# Shaping a minibinder against a nucleoside 2-deoxyribosyltransferase

An arginine in a surface loop, next to a lysine, was the landmark of this site on the nucleoside 2-deoxyribosyltransferase from the Patescibacteria group. Both side chains offer a positive tip on a long, nonpolar stem. All structures and binding outcomes here were computed, not measured.

Target sequence: MKKVVICASAVFYQEAQEWKYRLESMGYEVIRIIQSISENDIDQYQKIHREHYAKMAECDMVFALNLEKRGISGYIGSSVFAEIAFAIGLNLVFNKNIQILYLNPIPNNLPCSDELTKWQKLGWIKQFQPSVIPELIK

Starting binder, 91 residues: MTLKEAKEKFLEFKAKGTLTDEELREVFQIMKEAEDIYFANEGDGVAEEEFHAAAKVFDDVLSDNLGDESEEEIKNRFPDVDDSVIRFFFN

A model of the two together, with the target as the first chain:
């Protein structure tokens, strides 16, 4: 059973829960989703990131749920970008075989867009293939 | 204030559409209070669900009013607003 970590902006908490349900109905085990962080509590920041990154190191798949935010389709913020980079680093340096998937096409107008586009061209990240899912996401 | 009340207040602001700077300061303050309630109830599944429902409406209100502004522009415009609530919108 493949273990999945869902990475998304915290505003997509409900959508992440729906995707957890969908992935689990297909036989995946979702071991972590988004958890909101207090920016004013540096100890909580450390604790939450350690737990999240530890789960990412255990998983078989990172699923970046990049939905529309601030009028940008396929939005990826700084935290999700860092999480994708971490999973790439585990693959490149420690010979992990984590599948790193994103839902929507990579936009060209984010601070991280150039890096994400290069990673997509290198095959380090790939778009999730909805054609293998019996029911499309709305 | 409860997390459900925070969501209802954000819905009221959303229904108004365009907000003044003073109204936006109130929106930011309500979000800060919601964060404080949520983090005081860490591990409570009801608090987690209610917080994120309120946070989604907060994000919609800010998108309607501040969607074109950078994080730095918002910090300069609202220097007395807690960075955590501004960062939440951009994360």
């Amino acid at each position: 059973m493949k273990k999945v970590v869902i990475c998304a902006s915290a505003v997509f908490y409900q959508e992440a829960q729906e995707w957890k349900y969908r992935l689990e109905s297909m036989g995946y085990e979702v071991i972590r989703i988004i958890q909101s962080i207090s920016e004013n509590d540096i100890d909580q920041y450390q604790k939450i990131h350690r737990e999240h990154y530890a789960k990412m190191a255990e998983c078989d798949m990172v699923f970046a749920l990049n939905l529309e935010k601030r009028g940008i389709s396929g939005y990826i913020g700084s935290s999700v970008f860092a999480e994708i980079a971490f999973a790439i680093g585990l693959n490149l340096v420690f010979n992990k075989n984590i599948q790193i998937l994103y839902l929507n096409p990579i936009p060209n107008n984010l601070p991280c867009s150039d890096e994400l586009t290069k990673w997509q061209k290198l095959g380090w990240i790939k778009q999730f293939q909805p054609s293998v899912i019996p029911e499309l996401i709305k | 204030m409860t997390l459900k009340e925070a969501k209802e207040k954000f819905l009221e602001f959303k229904a108004k559409g365009t907000l003044t700077d003073e109204e936006l300061r109130e929106v930011f303050q309500i979000m800060k209070e919601a964060e404080d309630i949520y983090f005081a109830n860490e591990g409570d599944g009801v608090a987690e669900e209610e917080f994120h429902a309120a946070a989604k409406v907060f994000d919609d209100v800010l998108s309607d009013n501040l969607g074109d502004e950078s994080e730095e522009e918002i910090k300069n415009r609202f220097p007395d607003v807690d960075d955590s609530v501004i960062r939440f919108f951009f994360n």

At the start, the binder's C-terminal residues, Phe88 to Asn91, lay against target Ser9 to Val11, Lys69, Arg70, Tyr75 and Ser79. Binder helix 3 ran past target Val11, Tyr13 and Glu15, and helix 2 met target Ser36 to Ser38. At each step, a script made substitutions in the binder, always working from the running best.

## The C-terminus and the Lys69–Arg70 loop of the target

Step 1. For Ser63Trp with Asn91Ile, predicted binding to the target was far lower, and the starting design stayed. The terminal Asn91 had hydrogen-bonded to target Ser79 and, through backbone bonds, to target Ser9 and Lys69. Ser63 in helix 3 had only grazed target Arg70. The variant could not be placed reliably, so either the loss of a polar amide or the bulk of tryptophan could have been responsible.

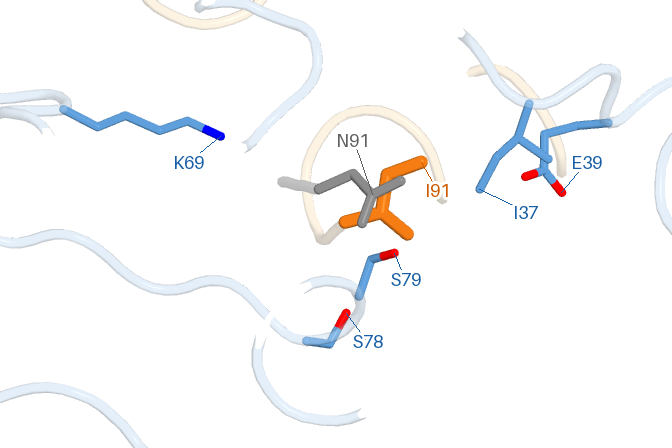
Asn91Ile near target Lys69, Ser78 and Ser79, with the old side chain gray, the new one orange and target residues blue. Dashes in these pictures mark polar contacts in a single prediction; the text follows the consensus of the predictions, so the two can differ.

Step 2. With Phe88Ile, Phe89Arg and Phe90Gln in place, the binder was predicted to fall far short of the running best. In helix 5, Phe88 had covered target Ala10 and Val11, while the other two rings rested against target Arg70. No dependable complex emerged without them. Lost nonpolar packing was a likely cause, perhaps compounded by a new positive charge near that arginine.

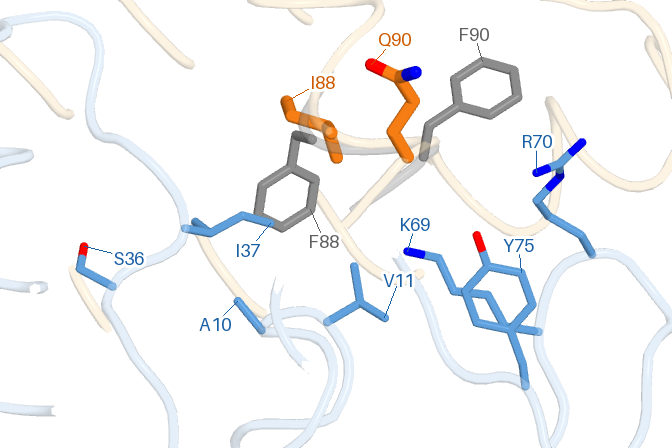
Phe88Ile and Phe90Gln with target Ala10, Val11, Arg70 and Tyr75.

Step 3. The Asp59Glu and Ser84Gly substitutions enhanced predicted affinity and were carried forward. In helix 3, Glu59 kept the aspartate's contact with target Val11 and added packing and a salt bridge with target Lys69. Its extra methylene may have brought the carboxylate more comfortably to the lysine. Gly84 in helix 5, like the serine, only brushed target Glu39 and Asn40, though its share was not separated.

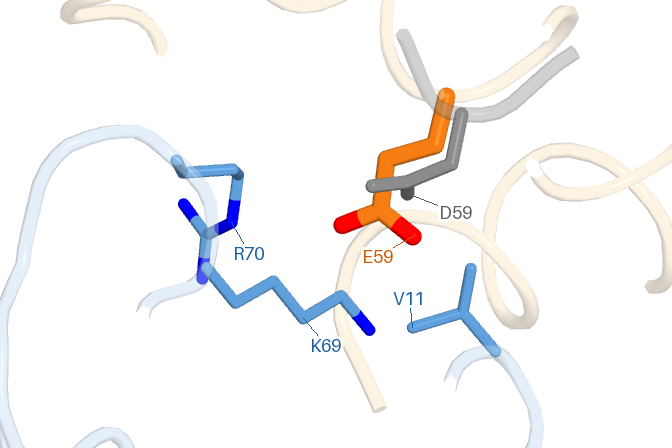
Asp59Glu beside target Val11, Lys69 and Arg70.

Step 4. For Gly67Leu, computed binding was higher, and the leucine was kept. This loop position had made no lasting contact, but now lay against target Arg70, plausibly covering its nonpolar stem. Binder Phe89 also gained a backbone hydrogen bond to that arginine, while binder Asn91 lost a bond to target Ser78.

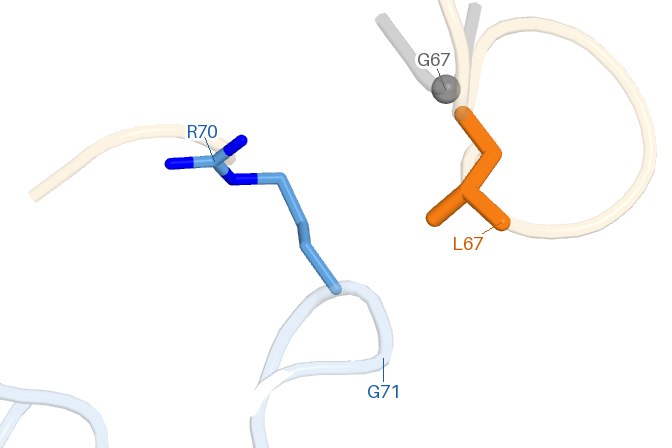
Gly67Leu beside target Arg70 and Gly71.

## Helices 3 and 5 around target Val11

Step 5. With Glu49Asn and Lys56Tyr in helix 3, the modelled binder underperformed the running best. Lys56 had formed a salt bridge with target Glu15, whereas the uncharged tyrosine scarcely reached target Val11 and Glu15. Asn49 added only a faint touch on target Tyr13, and binder Phe89 lost its backbone bond to target Arg70. The missing charge pair seemed the likeliest cost.

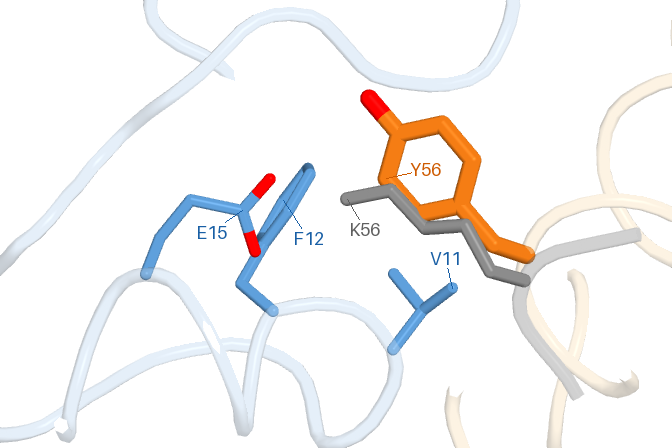
Lys56Tyr with target Val11, Phe12 and Glu15.

Step 6. The Leu67Lys and Asn91Thr substitutions reduced predicted affinity. Lys67 hardly met target Arg70, where leucine had packed, possibly because like charges repel. Thr91 retained the backbone bonds to target Ser9 and Lys69 but lost the bonding to target Ser79, and binder Phe39 left target Gln44. Either substitution could have accounted for the decline.

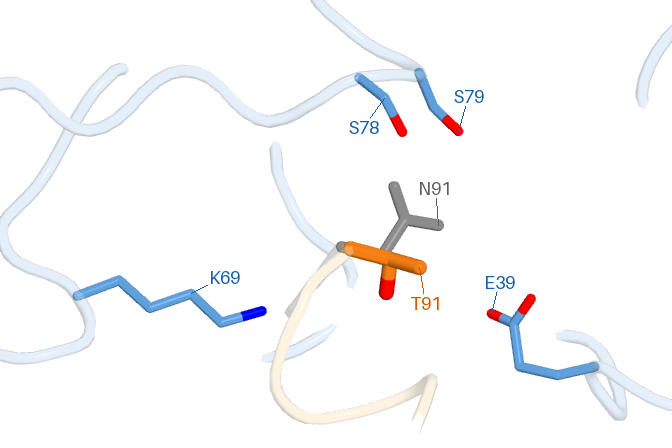
Asn91Thr with target Glu39, Lys69, Ser78 and Ser79.

Step 7. For Glu42Asp with Phe88Leu, predicted binding was far lower. Shortening loop residue 42 removed a hydrogen bond to target Gln35. Leu88 gave up the ring's packing against target Ala10 and Val11, and the backbone bonds from binder positions 88 and 89 to the target's Lys69–Arg70 loop disappeared. The ring may have seated this whole segment in a way leucine could not.

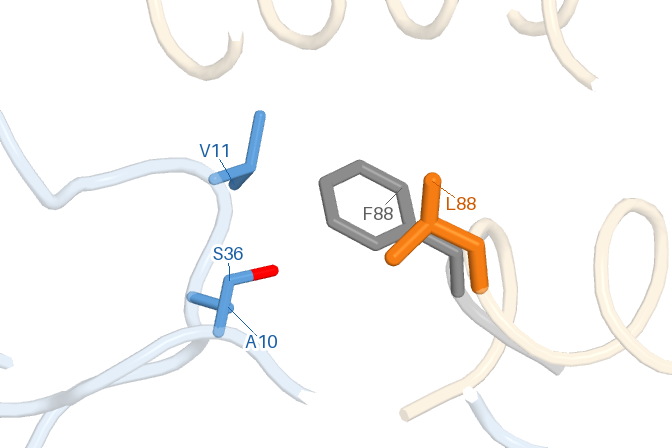
Phe88Leu with target Ala10, Val11 and Ser36.

Step 8. With Lys56Arg, Ser63Asp and Asp82Pro in place, the binder roughly matched the running best in the predictions and was not adopted. Arg56 preserved the salt bridge to target Glu15, packed against target Val11 and bonded to its backbone. Asp63 skimmed target Arg70, and the loop's Pro82 forfeited a hydrogen bond to target Asn40. Gains and losses may have cancelled.

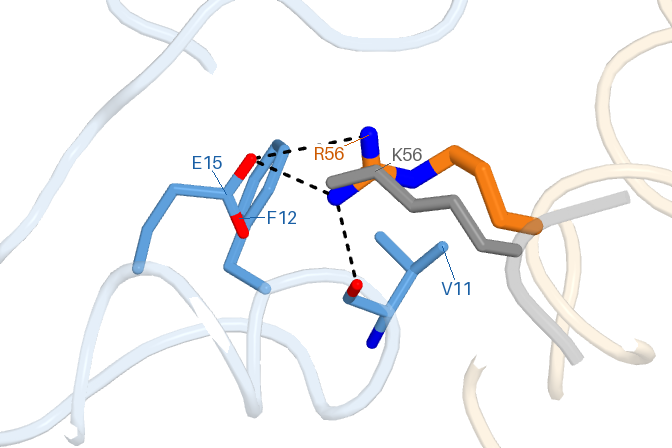
Lys56Arg with target Val11, Phe12 and Glu15.

Step 9. The His52Tyr, Phe89Tyr and Phe90Leu substitutions enhanced computed affinity, giving a new running best. In helix 3, Tyr52 kept histidine's packing against target Tyr13 and hydrogen bond to target Ser36, and its larger ring also reached target Val11 and Gln14. Tyr89 and Leu90 still leaned on target Arg70, now joined by binder Ser63, although some backbone bonding to that loop was lost. The broader footprint of Tyr52 was a plausible source of the gain, but it was not tested alone.

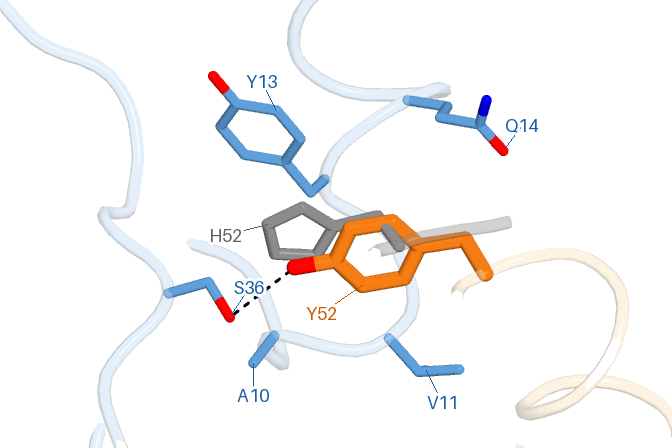
His52Tyr among target Val11, Tyr13, Gln14 and Ser36.

Step 10. For Glu59Asp, modelled binding was lower, so glutamate stayed. Aspartate retained the packing against target Val11 and Lys69, and even the salt bridge, so its own contacts did not explain the result. Nearby, binder Tyr52 slipped off target Val11 and moved its hydrogen bond to the backbone of target Ser36. Perhaps the shorter acid reached the lysine only by shifting helix 3.

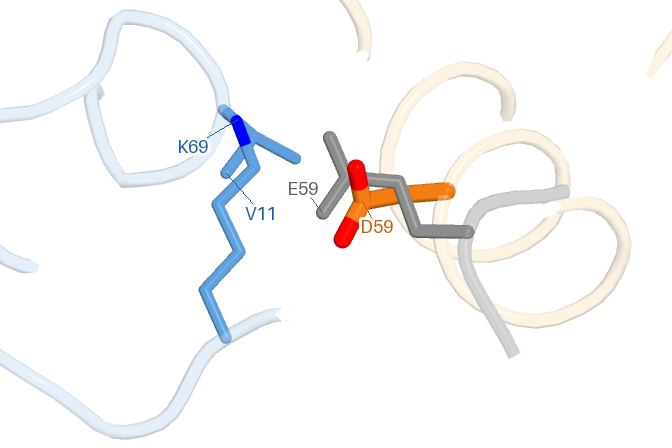
Glu59Asp beside target Val11 and Lys69.

Step 11. With Phe39Lys, Ala55Leu and Phe88Ile in place, the binder was predicted to underperform the running best. Lys39 in helix 2 traded packing along target Ser36 to Ser38 for a salt bridge with target Asp41 and contact with target Gln44. Ile88 lost target Ala10 and Val11, and binder Tyr52 shed several contacts. Leu55 in helix 3 now covered that nonpolar pair, which may have partly compensated for the missing ring.

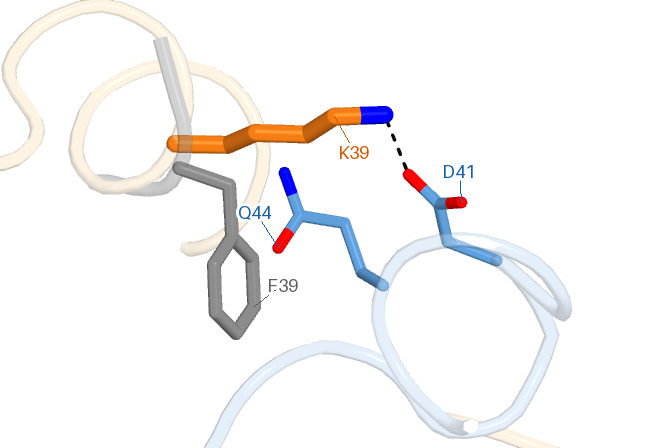
Phe39Lys with target Asp41 and Gln44, the old binder laid onto the new pose.

Step 12. The Phe88Ile and Leu90Phe substitutions sharply reduced predicted affinity. No trustworthy placement remained from which to read new contacts. Phenylalanine at binder position 90 had sat against target Arg70 in earlier designs, so suspicion fell mainly on taking the Phe88 ring away from target Ala10 and Val11.

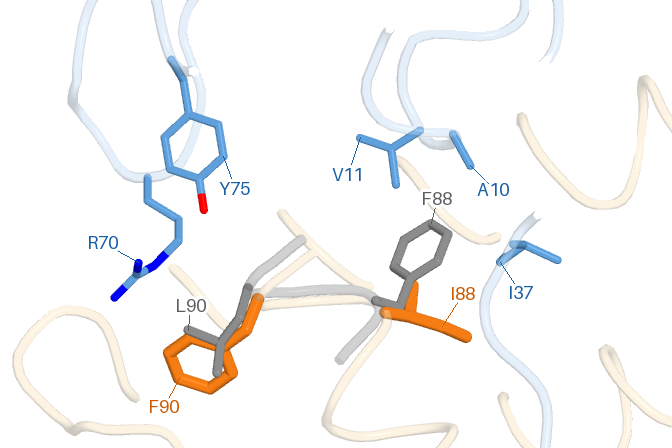
Leu90Phe and Phe88Ile with target Ala10, Val11, Arg70 and Tyr75.

## The Ser36–Asn40 loop of the target and its surroundings

Step 13. For Glu42Pro, Glu49Gln and Arg87Ser, predicted binding was higher, and all three were carried forward. In helix 5, Ser87 kept arginine's contact with target Glu39 and added a hydrogen bond, suggesting that a small hydroxyl fitted well beside this carboxylate. Binder Tyr38 gained a bond to target Ser36. Position 49 still only brushed target Gln14, and position 42 stayed clear of the target, though proline might have stiffened its loop. No single substitution could be credited.

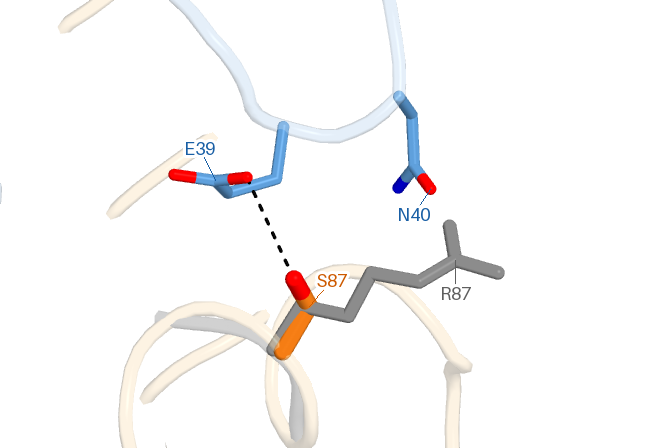
Arg87Ser beside target Glu39 and Asn40.

Step 14. With Phe39Ile, Glu48Tyr and Asp83Asn in place, the modelled binder trailed the running best by a wide margin. Ile39 held target Ser38 but lost target Ser36 and Ile37. Tyr48 in helix 3 stayed on target Tyr13 and also met target Ser36, as binder Tyr52 drew away from target Gln14. Asn83 in helix 5 lost a marginal touch on target Asn40. The rearranged packing may have been a poor replacement for the Phe39 ring.

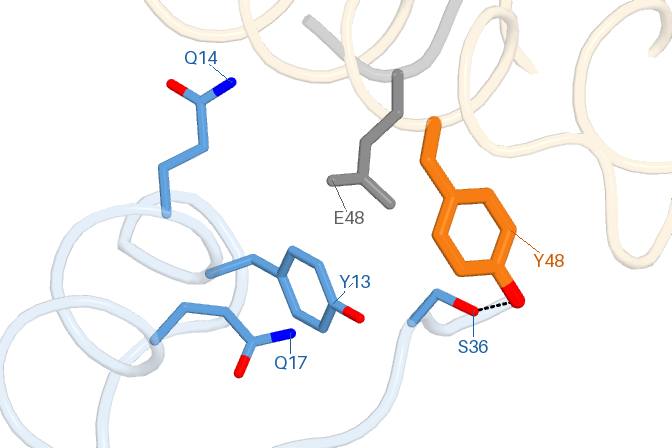
Glu48Tyr with target Tyr13, Gln14, Gln17 and Ser36.

Step 15. The Phe39Gly substitution reduced predicted affinity. Packing along target Ser36, Ile37 and Ser38 vanished, as did hydrogen bonds from binder Asp82 and Gly84 to target Asn40 and from binder Ser87 to target Glu39. This lone change suggested that the ring helped hold the binder against the whole loop, although glycine could also have loosened helix 2.

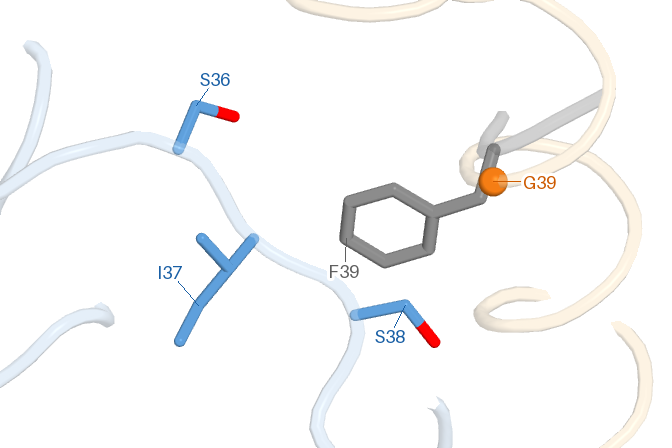
Phe39Gly beside target Ser36, Ile37 and Ser38.

Step 16. For Tyr38Trp, Ser63Tyr and Tyr89Arg, computed binding was far lower. Tyr38 in helix 2 had hydrogen-bonded to target Ser36, while Ser63 and Tyr89 had rested against target Arg70. The variant had no reliable bound arrangement, leaving a lost hydroxyl, crowding and charge repulsion all as possible causes.

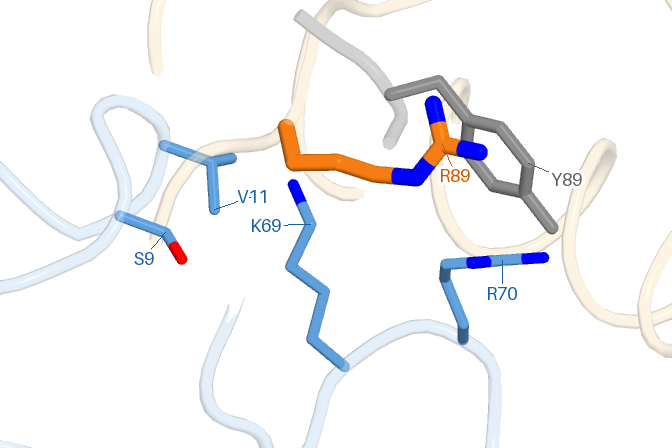
Tyr89Arg with target Ser9, Val11, Lys69 and Arg70, the variant laid onto the earlier design's pose.

## The whole interface

The overall best was the design from step 13, which had a confidently modelled interface and was predicted to bind far better than the start. It carried Glu42Pro, Glu49Gln, His52Tyr, Asp59Glu, Gly67Leu, Ser84Gly, Arg87Ser, Phe89Tyr and Phe90Leu.

Final binder: MTLKEAKEKFLEFKAKGTLTDEELREVFQIMKEAEDIYFANPGDGVAEQEFYAAAKVFEDVLSDNLLDESEEEIKNRFPDVDDGVISFYLN

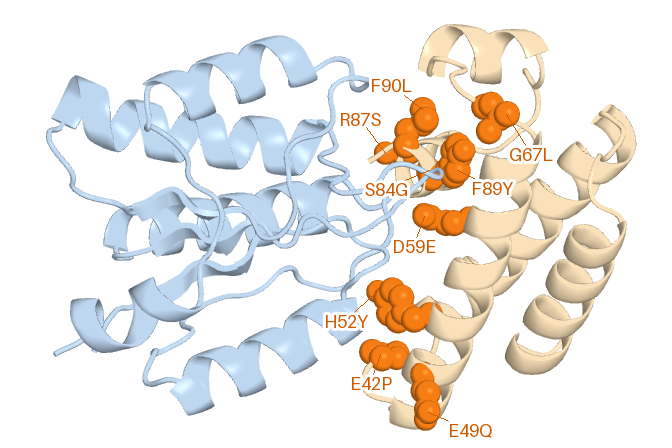
The final complex, with the target pale blue, the binder pale orange and side chains that differ from the start as orange spheres.

The predictions favored aromatic rings at the heart of the interface: binder Phe88 on target Ala10 and Val11, binder Phe39 along target Ser36 to Ser38, and binder Tyr52 across target Val11, Tyr13 and Gln14. Around target Arg70 they favored uncharged packing, with a ring at binder position 89 and leucine or phenylalanine at 90. Binder Leu67 helped when introduced, although it was not among the final contacts.

The favored polar pairings were glutamate rather than aspartate at binder position 59 for target Lys69, lysine or arginine at 56 for target Glu15, and asparagine at 91 for target Ser78 and Ser79. Binder Tyr38, Asp82 and Ser87 supplied hydrogen bonds to the target's Ser36–Asn40 loop.

Only binder positions 39, 59 and 67 were changed alone, so the other preferences rested on combined substitutions. Within that limit, the predictions argued against removing the ring at 39, using leucine or isoleucine at 88, placing positive charge at 67 or 89, putting bulky rings at 63, and giving up the charge at 56 or the amide at 91.